Student: The target is tubulin-specific chaperone A from leotiomyceta: MSRQVSAPFHSSSSRYAQSPTADAVMENLNELYATAKDEFEIAAEETEKKTVYAADDREAAADALKMLQEAFQKALKETSPEVSKEIQSRVGPRIRELENAVKAMEEMALED

The starting design is an 85-residue minibinder: NERARIMALFNAYRRMYKRFKQQFERILAAYPGYISFRIKESKYRIEKIKELLKNEEEITEEELEKMKEFLEELEKELEELEKEQ

A model of the two together, with the target as the first chain:
């Protein structure tokens, strides 16, 4: 009679966290985007000028972009479908544009 | 190794300074009175780079010369900013 059935899996961890609003999530994503954009611009300048720093700065830009991409995917996973759709609409195009810019910069760096 | 660590730190500090400079160029365009803060932060960041130069034994002469050239550029830039204060 004293058998207790509990579902640790069921204990409430996600139900008490409020779903973040799109605005709250976008604040973090906008900060990471600004950082990645700045790192890209530094790397693009060094790459164009063919300085000794260019390769290190391209790596830093790629790392900052990766952090942004990972945060974006995490935000889509942790928000409701409706909020996720709003986040994709508000920042997705900018992330894709930056991805293309970093790729183009890396391809330009392979030229003689 | 210690050389690789020192050069990684220098490159990180160099990128951080360039980002700081870009940020403040935007701020000063809107709020010129912030120049005293720009100068104070520049001095702090230059001192961080000077601390790396104390490890000159751990890096090559060429690497050391590049660090000194960058630092010299920053100090000249600081002098020009101080004239506008």
């Amino acid at each position: 009679m004293s058998r207790q059935v509990s579902a640790p899996f069921h204990s409430s961890s996600s139900r008490y966290a409020q779903s973040p609003t799109a605005d709250a999530v976008m604040e973090n994503l906008n900060e990471l985007y600004a950082t990645a954009k700045d790192e890209f611009e530094i790397a693009a300048e060094e790459t164009e000028k063919k300085t000794v720093y260019a390769a290190d700065d391209r790596e830093a830009a790629a790392d900052a972009l990766k952090m942004l991409q990972e945060a974006f995917q995490k935000a889509l996973k942790e928000t409701s479908p409706e909020v996720s759709k709003e986040i994709q609409s508000r920042v997705g195009p900018r992330i894709r544009e930056l991805e293309n810019a970093v790729k183009a910069m890396e391809e330009m760096a392979l030229e003689d | 190794n210690e050389r690789a660590r020192i050069m990684a730190l220098f490159n990180a500090y160099r990128r951080m300074y360039k980002r700081f400079k870009q940020q403040f160029e935007r701020i000063l365009a809107a709020y010129p009175g912030y120049i005293s803060f720009r100068i104070k932060e520049s001095k702090y960041r230059i001192e961080k780079i000077k601390e790396l130069l104390k490890n000159e034994e751990e890096i090559t002469e060429e690497e050391l010369e590049k660090m000194k050239e960058f630092l010299e550029e920053l100090e000249k830039e600081l002098e020009e900013l101080e004239k506008e204060q």

Where do they meet?

Tutor: On an acidic, largely helical surface. The binder's first helix forms salt bridges from Arg14 and Arg15 to target Asp57, Lys18 to target Glu46, Arg19 to target Glu39, and Arg26 to target Asp38. The target's Ile42 and Tyr53 offer nonpolar packing. All structures and outcomes here are computed, not measured.

Student: Which way does binding move with the binder mutations Gln22Val and Glu69Leu?

Tutor: Upward, in the prediction, so this variant becomes the reference, the design we build on. Binder Gln22 grazes target Asp38, Glu41 and Ile42, while valine makes no lasting contact. In the binder's third helix, Leu69 brushes target Tyr53, and Lys66 now engages target Val52 and Tyr53. Removing a carboxylate near an acidic surface may help, but neither mutation is isolated.

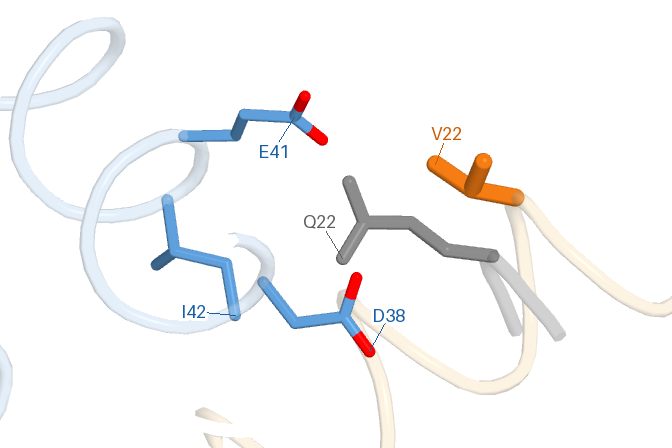
Gln22Val beside target Asp38, Glu41 and Ile42, with the old side chain gray, the new one orange and the target's residues blue. In every panel, a dashed line is a polar contact in that particular model; the text follows the consensus of the predictions, so the two can differ.

Student: Would Arg14Phe, Arg15Val and Gln23Lys make the complex more or less stable?

Tutor: Far less stable, as modelled. Both arginines pair with target Asp57, and binder Arg15 also with target Glu39. Nonpolar replacements cannot form those bridges, and no reliable pose emerges.

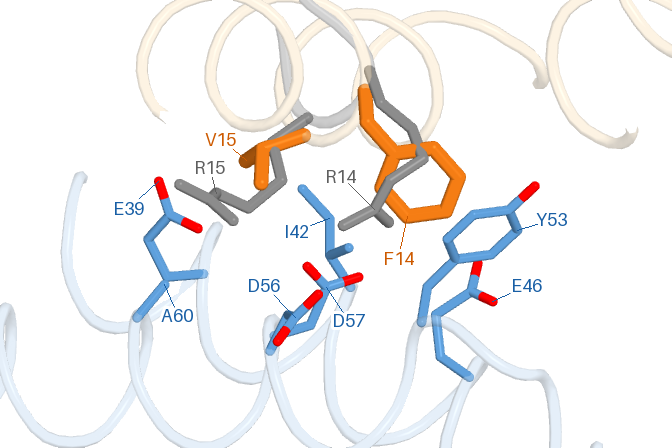
Arg15Val and Arg14Phe with target Glu39, Tyr53 and Asp57.

Student: Is binding lower or higher after Arg15Trp, Lys18Arg and Arg19Phe?

Tutor: Predicted binding is much lower, and the binder cannot be placed confidently. Its position 18 stays positive, but aromatic rings replace the arginines that pair with target Glu39, plausibly costing attraction.

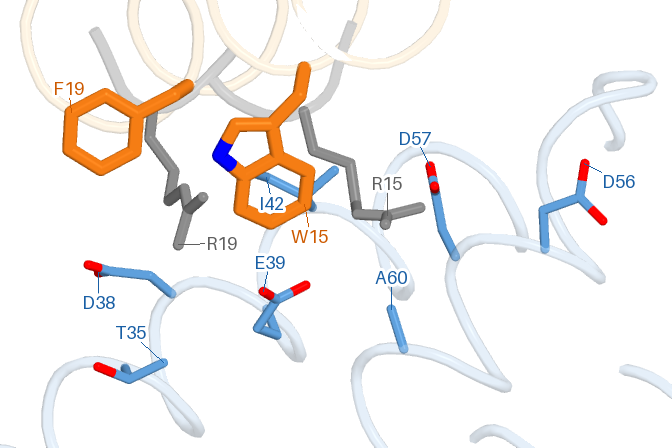
Arg15Trp and Arg19Phe with target Glu39, Ile42 and Asp57.

Student: Where does binding go with Asn11Ile?

Tutor: Upward, by computation, making this the reference. The asparagine rests against target Asp56, whereas isoleucine has no steady partner. The gain may be indirect: binder Arg14 and Arg26 acquire bridges to target Glu46 and Asp38, respectively, although binder Arg19 loses its bridge to target Glu39.

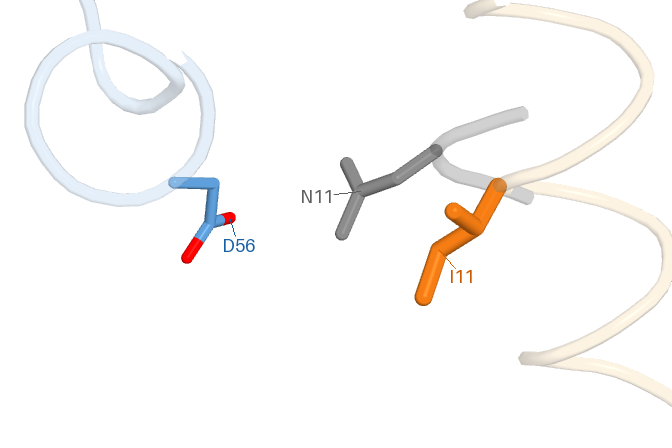
Asn11Ile with target Asp56.

Student: Would the complex be more or less stable with Val22Leu and Phe37Ile?

Tutor: About equally stable in the model, so the reference stays. Leucine keeps valine's contact with target Asp38 and also reaches target Ile42, without evident benefit. Binder position 37 remains off the interface.

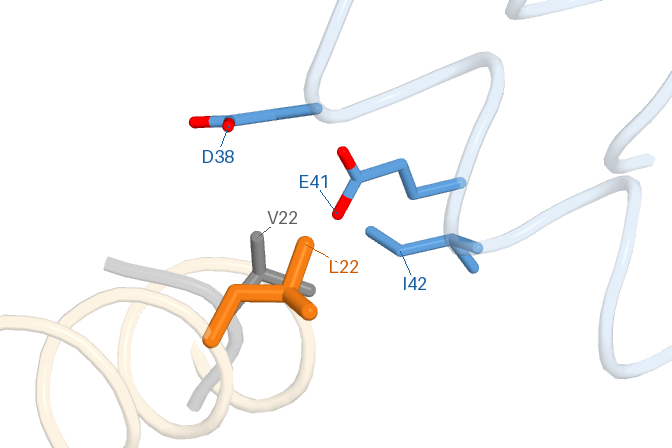
Val22Leu with target Asp38, Glu41 and Ile42.

Student: Do Phe10Glu, Arg15Glu and Arg19Lys leave binding lower or higher?

Tutor: Far lower, the prediction says, with no dependable pose. Binder Arg15 bridges target Glu39 and Asp57, which probably repel a glutamate. Another negative charge arrives near target Tyr53, and lysine may not reproduce arginine's fit around target Asp38.

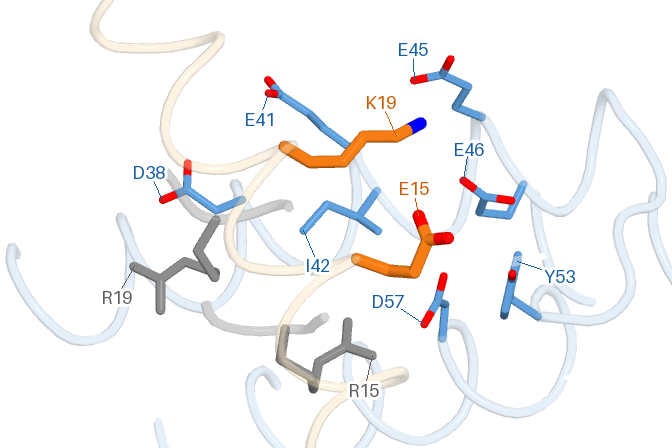
Arg19Lys and Arg15Glu with target Asp38, Ile42 and Asp57.

Student: Which direction does binding take with Arg14Tyr, Arg19Tyr and Val22Arg?

Tutor: Sharply downward, as predicted, leaving the pose uncertain. Tyrosines cannot replace the salt bridges from binder Arg14 to target Glu46 and Asp57, or from binder Arg19 to target Asp38. A new arginine nearby apparently fails to compensate.

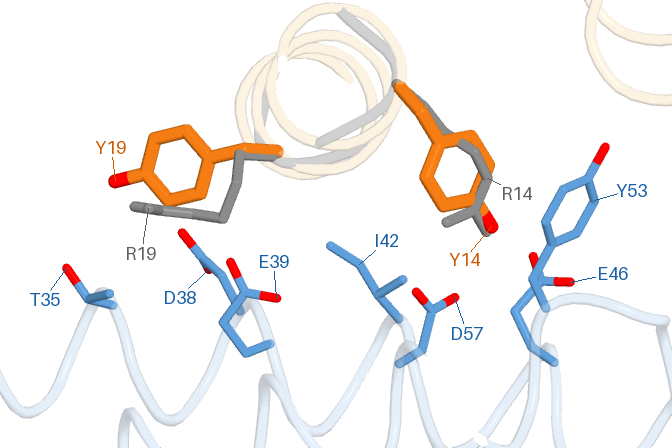
Arg19Tyr and Arg14Tyr with target Asp38, Glu46 and Asp57.

Student: With Phe10Trp, Arg15Lys and Leu69Ser, is the complex more or less stable?

Tutor: Much less stable computationally, with no convincing arrangement. Charge is preserved, so packing may be at fault: serine removes the leucine lying against target Val52, and tryptophan adds bulk near target Tyr53.

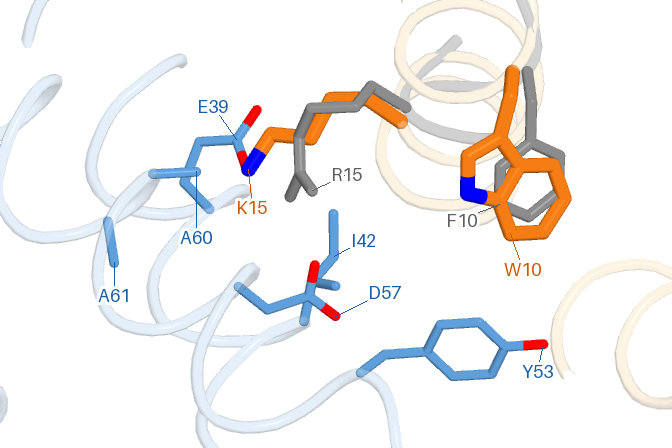
Arg15Lys and Phe10Trp with target Glu39, Tyr53 and Asp57.

Student: Is binding lower or higher with Arg15Asn, Arg19Ser and Lys66Leu?

Tutor: It is expected to be far lower, and no clear pose forms. The original side chains bridge target Asp38, Glu39, Asp56 and Asp57. Neutralizing them together probably removes too much attraction.

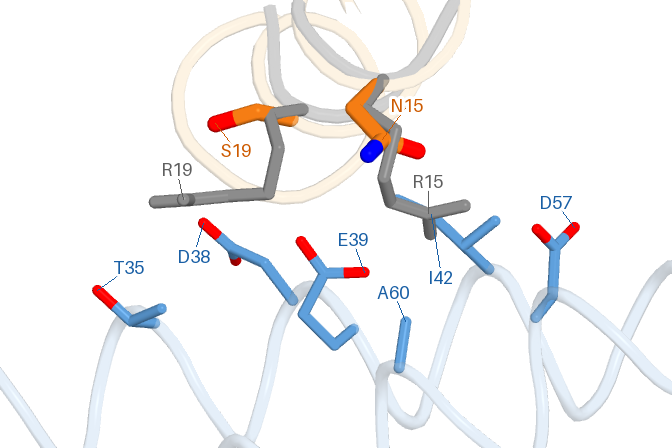
Arg19Ser and Arg15Asn with target Asp38, Glu39 and Asp57.

Student: Which way does Phe70Thr move binding?

Tutor: Steeply downward in the model, which cannot settle the binder's placement. Binder Phe70 shares a backbone hydrogen bond with target Tyr53. That alone doesn't explain the loss, but the ring may hold the third helix in position.

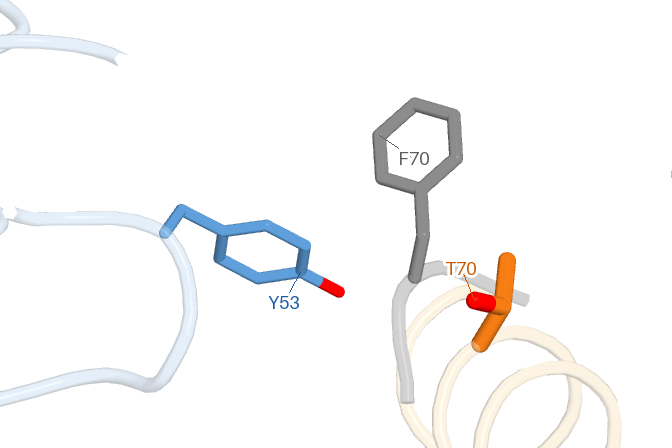
Phe70Thr with target Tyr53.

Student: Would Val22Leu, Tyr31Asn and Glu56Lys give a more or less stable complex?

Tutor: Predicted stability is about equal, and the reference stands. Leucine again adds contact with target Ile42, while binder positions 31 and 56 have no steady target partner before or after.

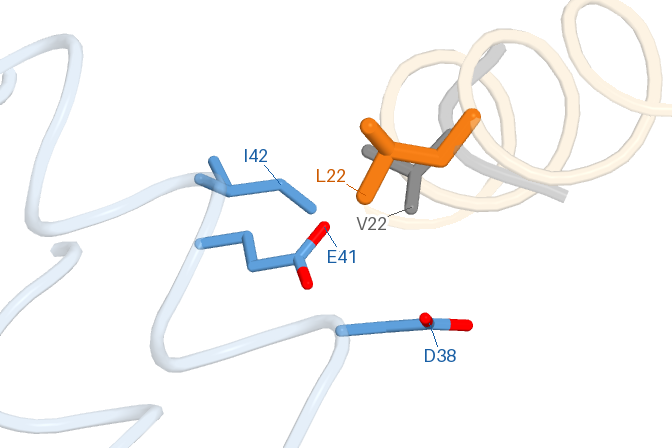
Val22Leu with target Asp38, Glu41 and Ile42.

Student: After Lys66Val and Leu69Phe, is binding lower or higher?

Tutor: Much lower by prediction, without a trustworthy pose. Binder Lys66 lies against target Val52 and Tyr53 and pairs with target Asp56. Valine lacks its reach and charge, and phenylalanine may fit target Val52 less well than leucine.

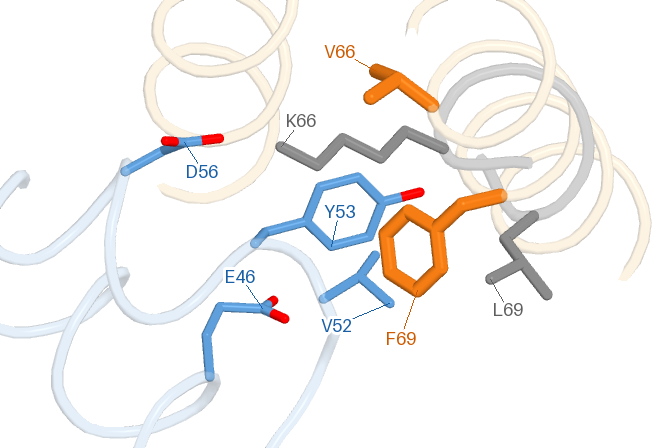
Lys66Val and Leu69Phe with target Val52, Tyr53 and Asp56.

Student: Where do Ile35Glu and Lys66Glu take binding?

Tutor: Far downward, as computed, with the pose unresolved. Reversing the charge facing target Asp56 probably turns attraction into repulsion. Binder Ile35 has no lasting target contact, though replacing it could disturb the fold.

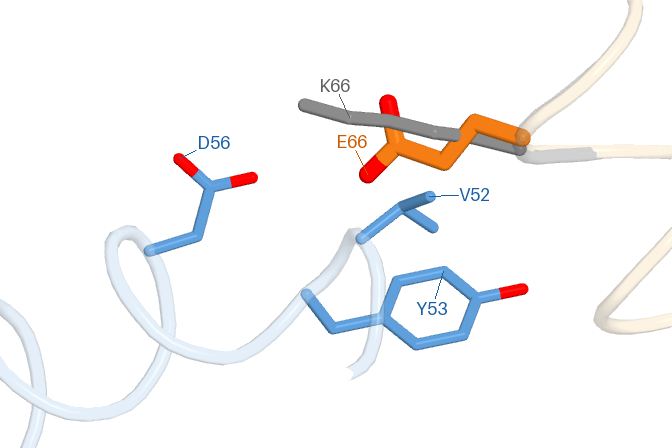
Lys66Glu with target Val52, Tyr53 and Asp56.

Student: Is the complex more or less stable with Arg14Leu and Gln23Tyr?

Tutor: Far less stable in the prediction, which finds no firm placement. Binder Gln23 only skims target Asp38, so the likelier cause is losing binder Arg14, which bridges target Glu46 and Asp57 and leans on target Tyr53.

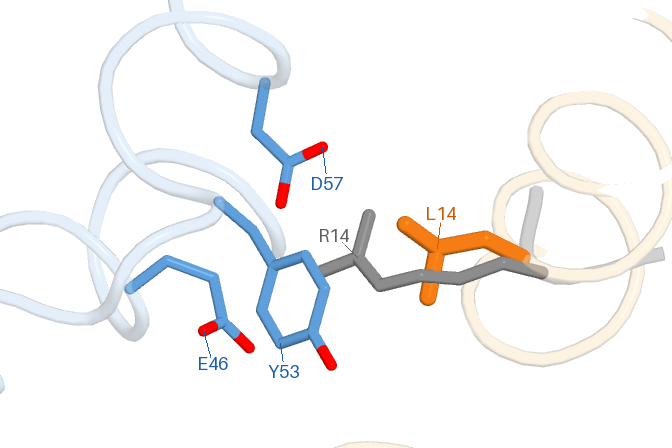
Arg14Leu with target Glu46, Tyr53 and Asp57.

Student: Is binding lower or higher after Glu41Val, Ser42Thr and Leu64Lys in the binder?

Tutor: Modelled binding is far lower. None of these positions steadily touches the target before or after, so the contacts don't explain it. An effect on the binder's own helices is possible.

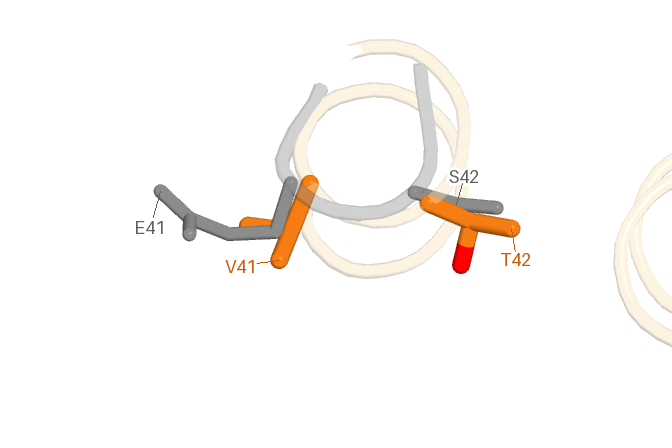
Binder mutations Glu41Val and Ser42Thr, with no target residue near enough to draw.

Student: Which direction does binding move with Ile11Ser, Arg15Lys and Val22Leu?

Tutor: Upward in the prediction, and this becomes the reference. Binder Lys15 keeps the bridge to target Glu39, drops that to target Asp57 and meets target Ile42. Binder Leu22 lies against target Ile42 and Glu45, while Ser11 stays free. Binder Phe10 also settles against target Tyr53, and Gln23 hydrogen-bonds to target Glu41. No single mutation earns the credit, but lysine is evidently acceptable at position 15.

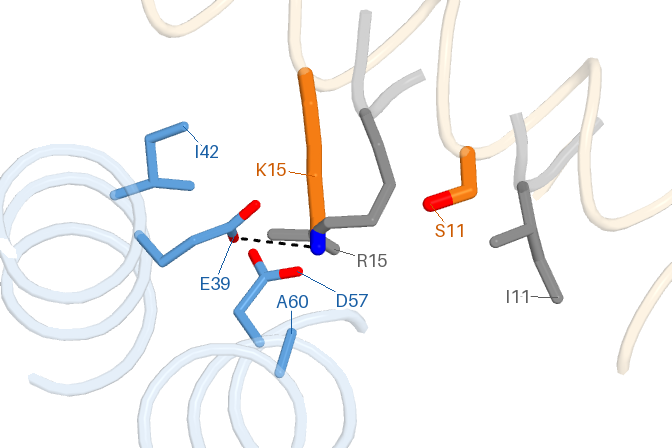
Arg15Lys and Ile11Ser with target Glu39, Ile42 and Asp57.

Student: Would Lys15Met, Met16Leu and Arg45Phe make the complex more or less stable?

Tutor: More stable, as modelled, so all three are kept. Methionine touches target Glu39 without a salt bridge, and binder positions 16 and 45 remain off the interface. Binder Arg14 regains target Glu46 and Arg19 hydrogen-bonds to target Thr35, although binder Gln23 loses its hydrogen bonds. Whichever mutation is responsible, position 15 need not be charged here.

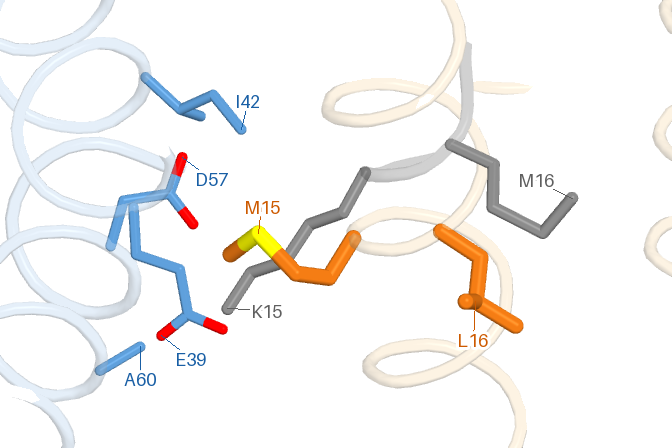
Lys15Met and Met16Leu with target Glu39, Ile42 and Asp57.

Student: Which design is best overall?

Tutor: That last variant, predicted to bind far better than the start. It carries Asn11Ser, Arg15Met, Met16Leu, Gln22Leu, Arg45Phe and Glu69Leu: NERARIMALFSAYRMLYKRFKLQFERILAAYPGYISFRIKESKYFIEKIKELLKNEEEITEEELEKMKLFLEELEKELEELEKEQ

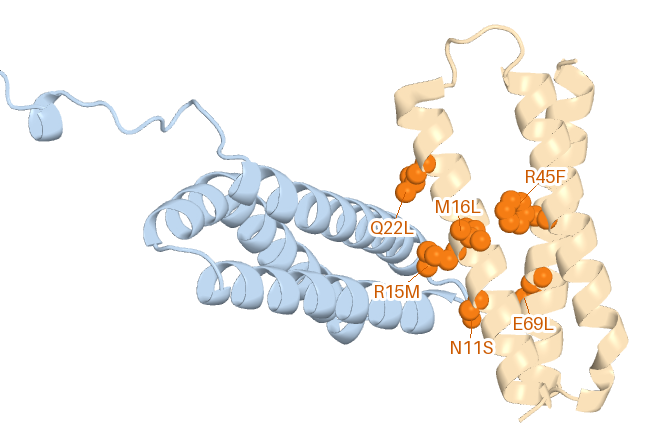
The final complex, with the target pale blue, the binder pale orange and side chains that differ from the start as orange spheres.

Student: What does this target want from a binder?

Tutor: The predictions favor long, positive side chains facing its carboxylates: binder Arg14 at target Glu46 and Asp57, Lys18 at target Glu46, Arg19 at target Asp38, Arg26 at target Asp38 and Glu41, and Lys66 at target Asp56. Every variant replacing binder Arg14, Arg19 or Lys66 fares far worse, though always alongside other mutations.

They also favor nonpolar residues among those charges: binder Phe10 and Phe70 near target Tyr53, Leu69 against target Val52, and Leu22 against target Ile42, though valine does about as well at 22. Binder position 15 accommodates arginine, lysine or methionine, depending on context.

The predictions argue against adding acidic residues to the binding face, stripping several positive charges together, or shrinking binder Phe70 to threonine. Even positions away from the target cannot be assumed free to change.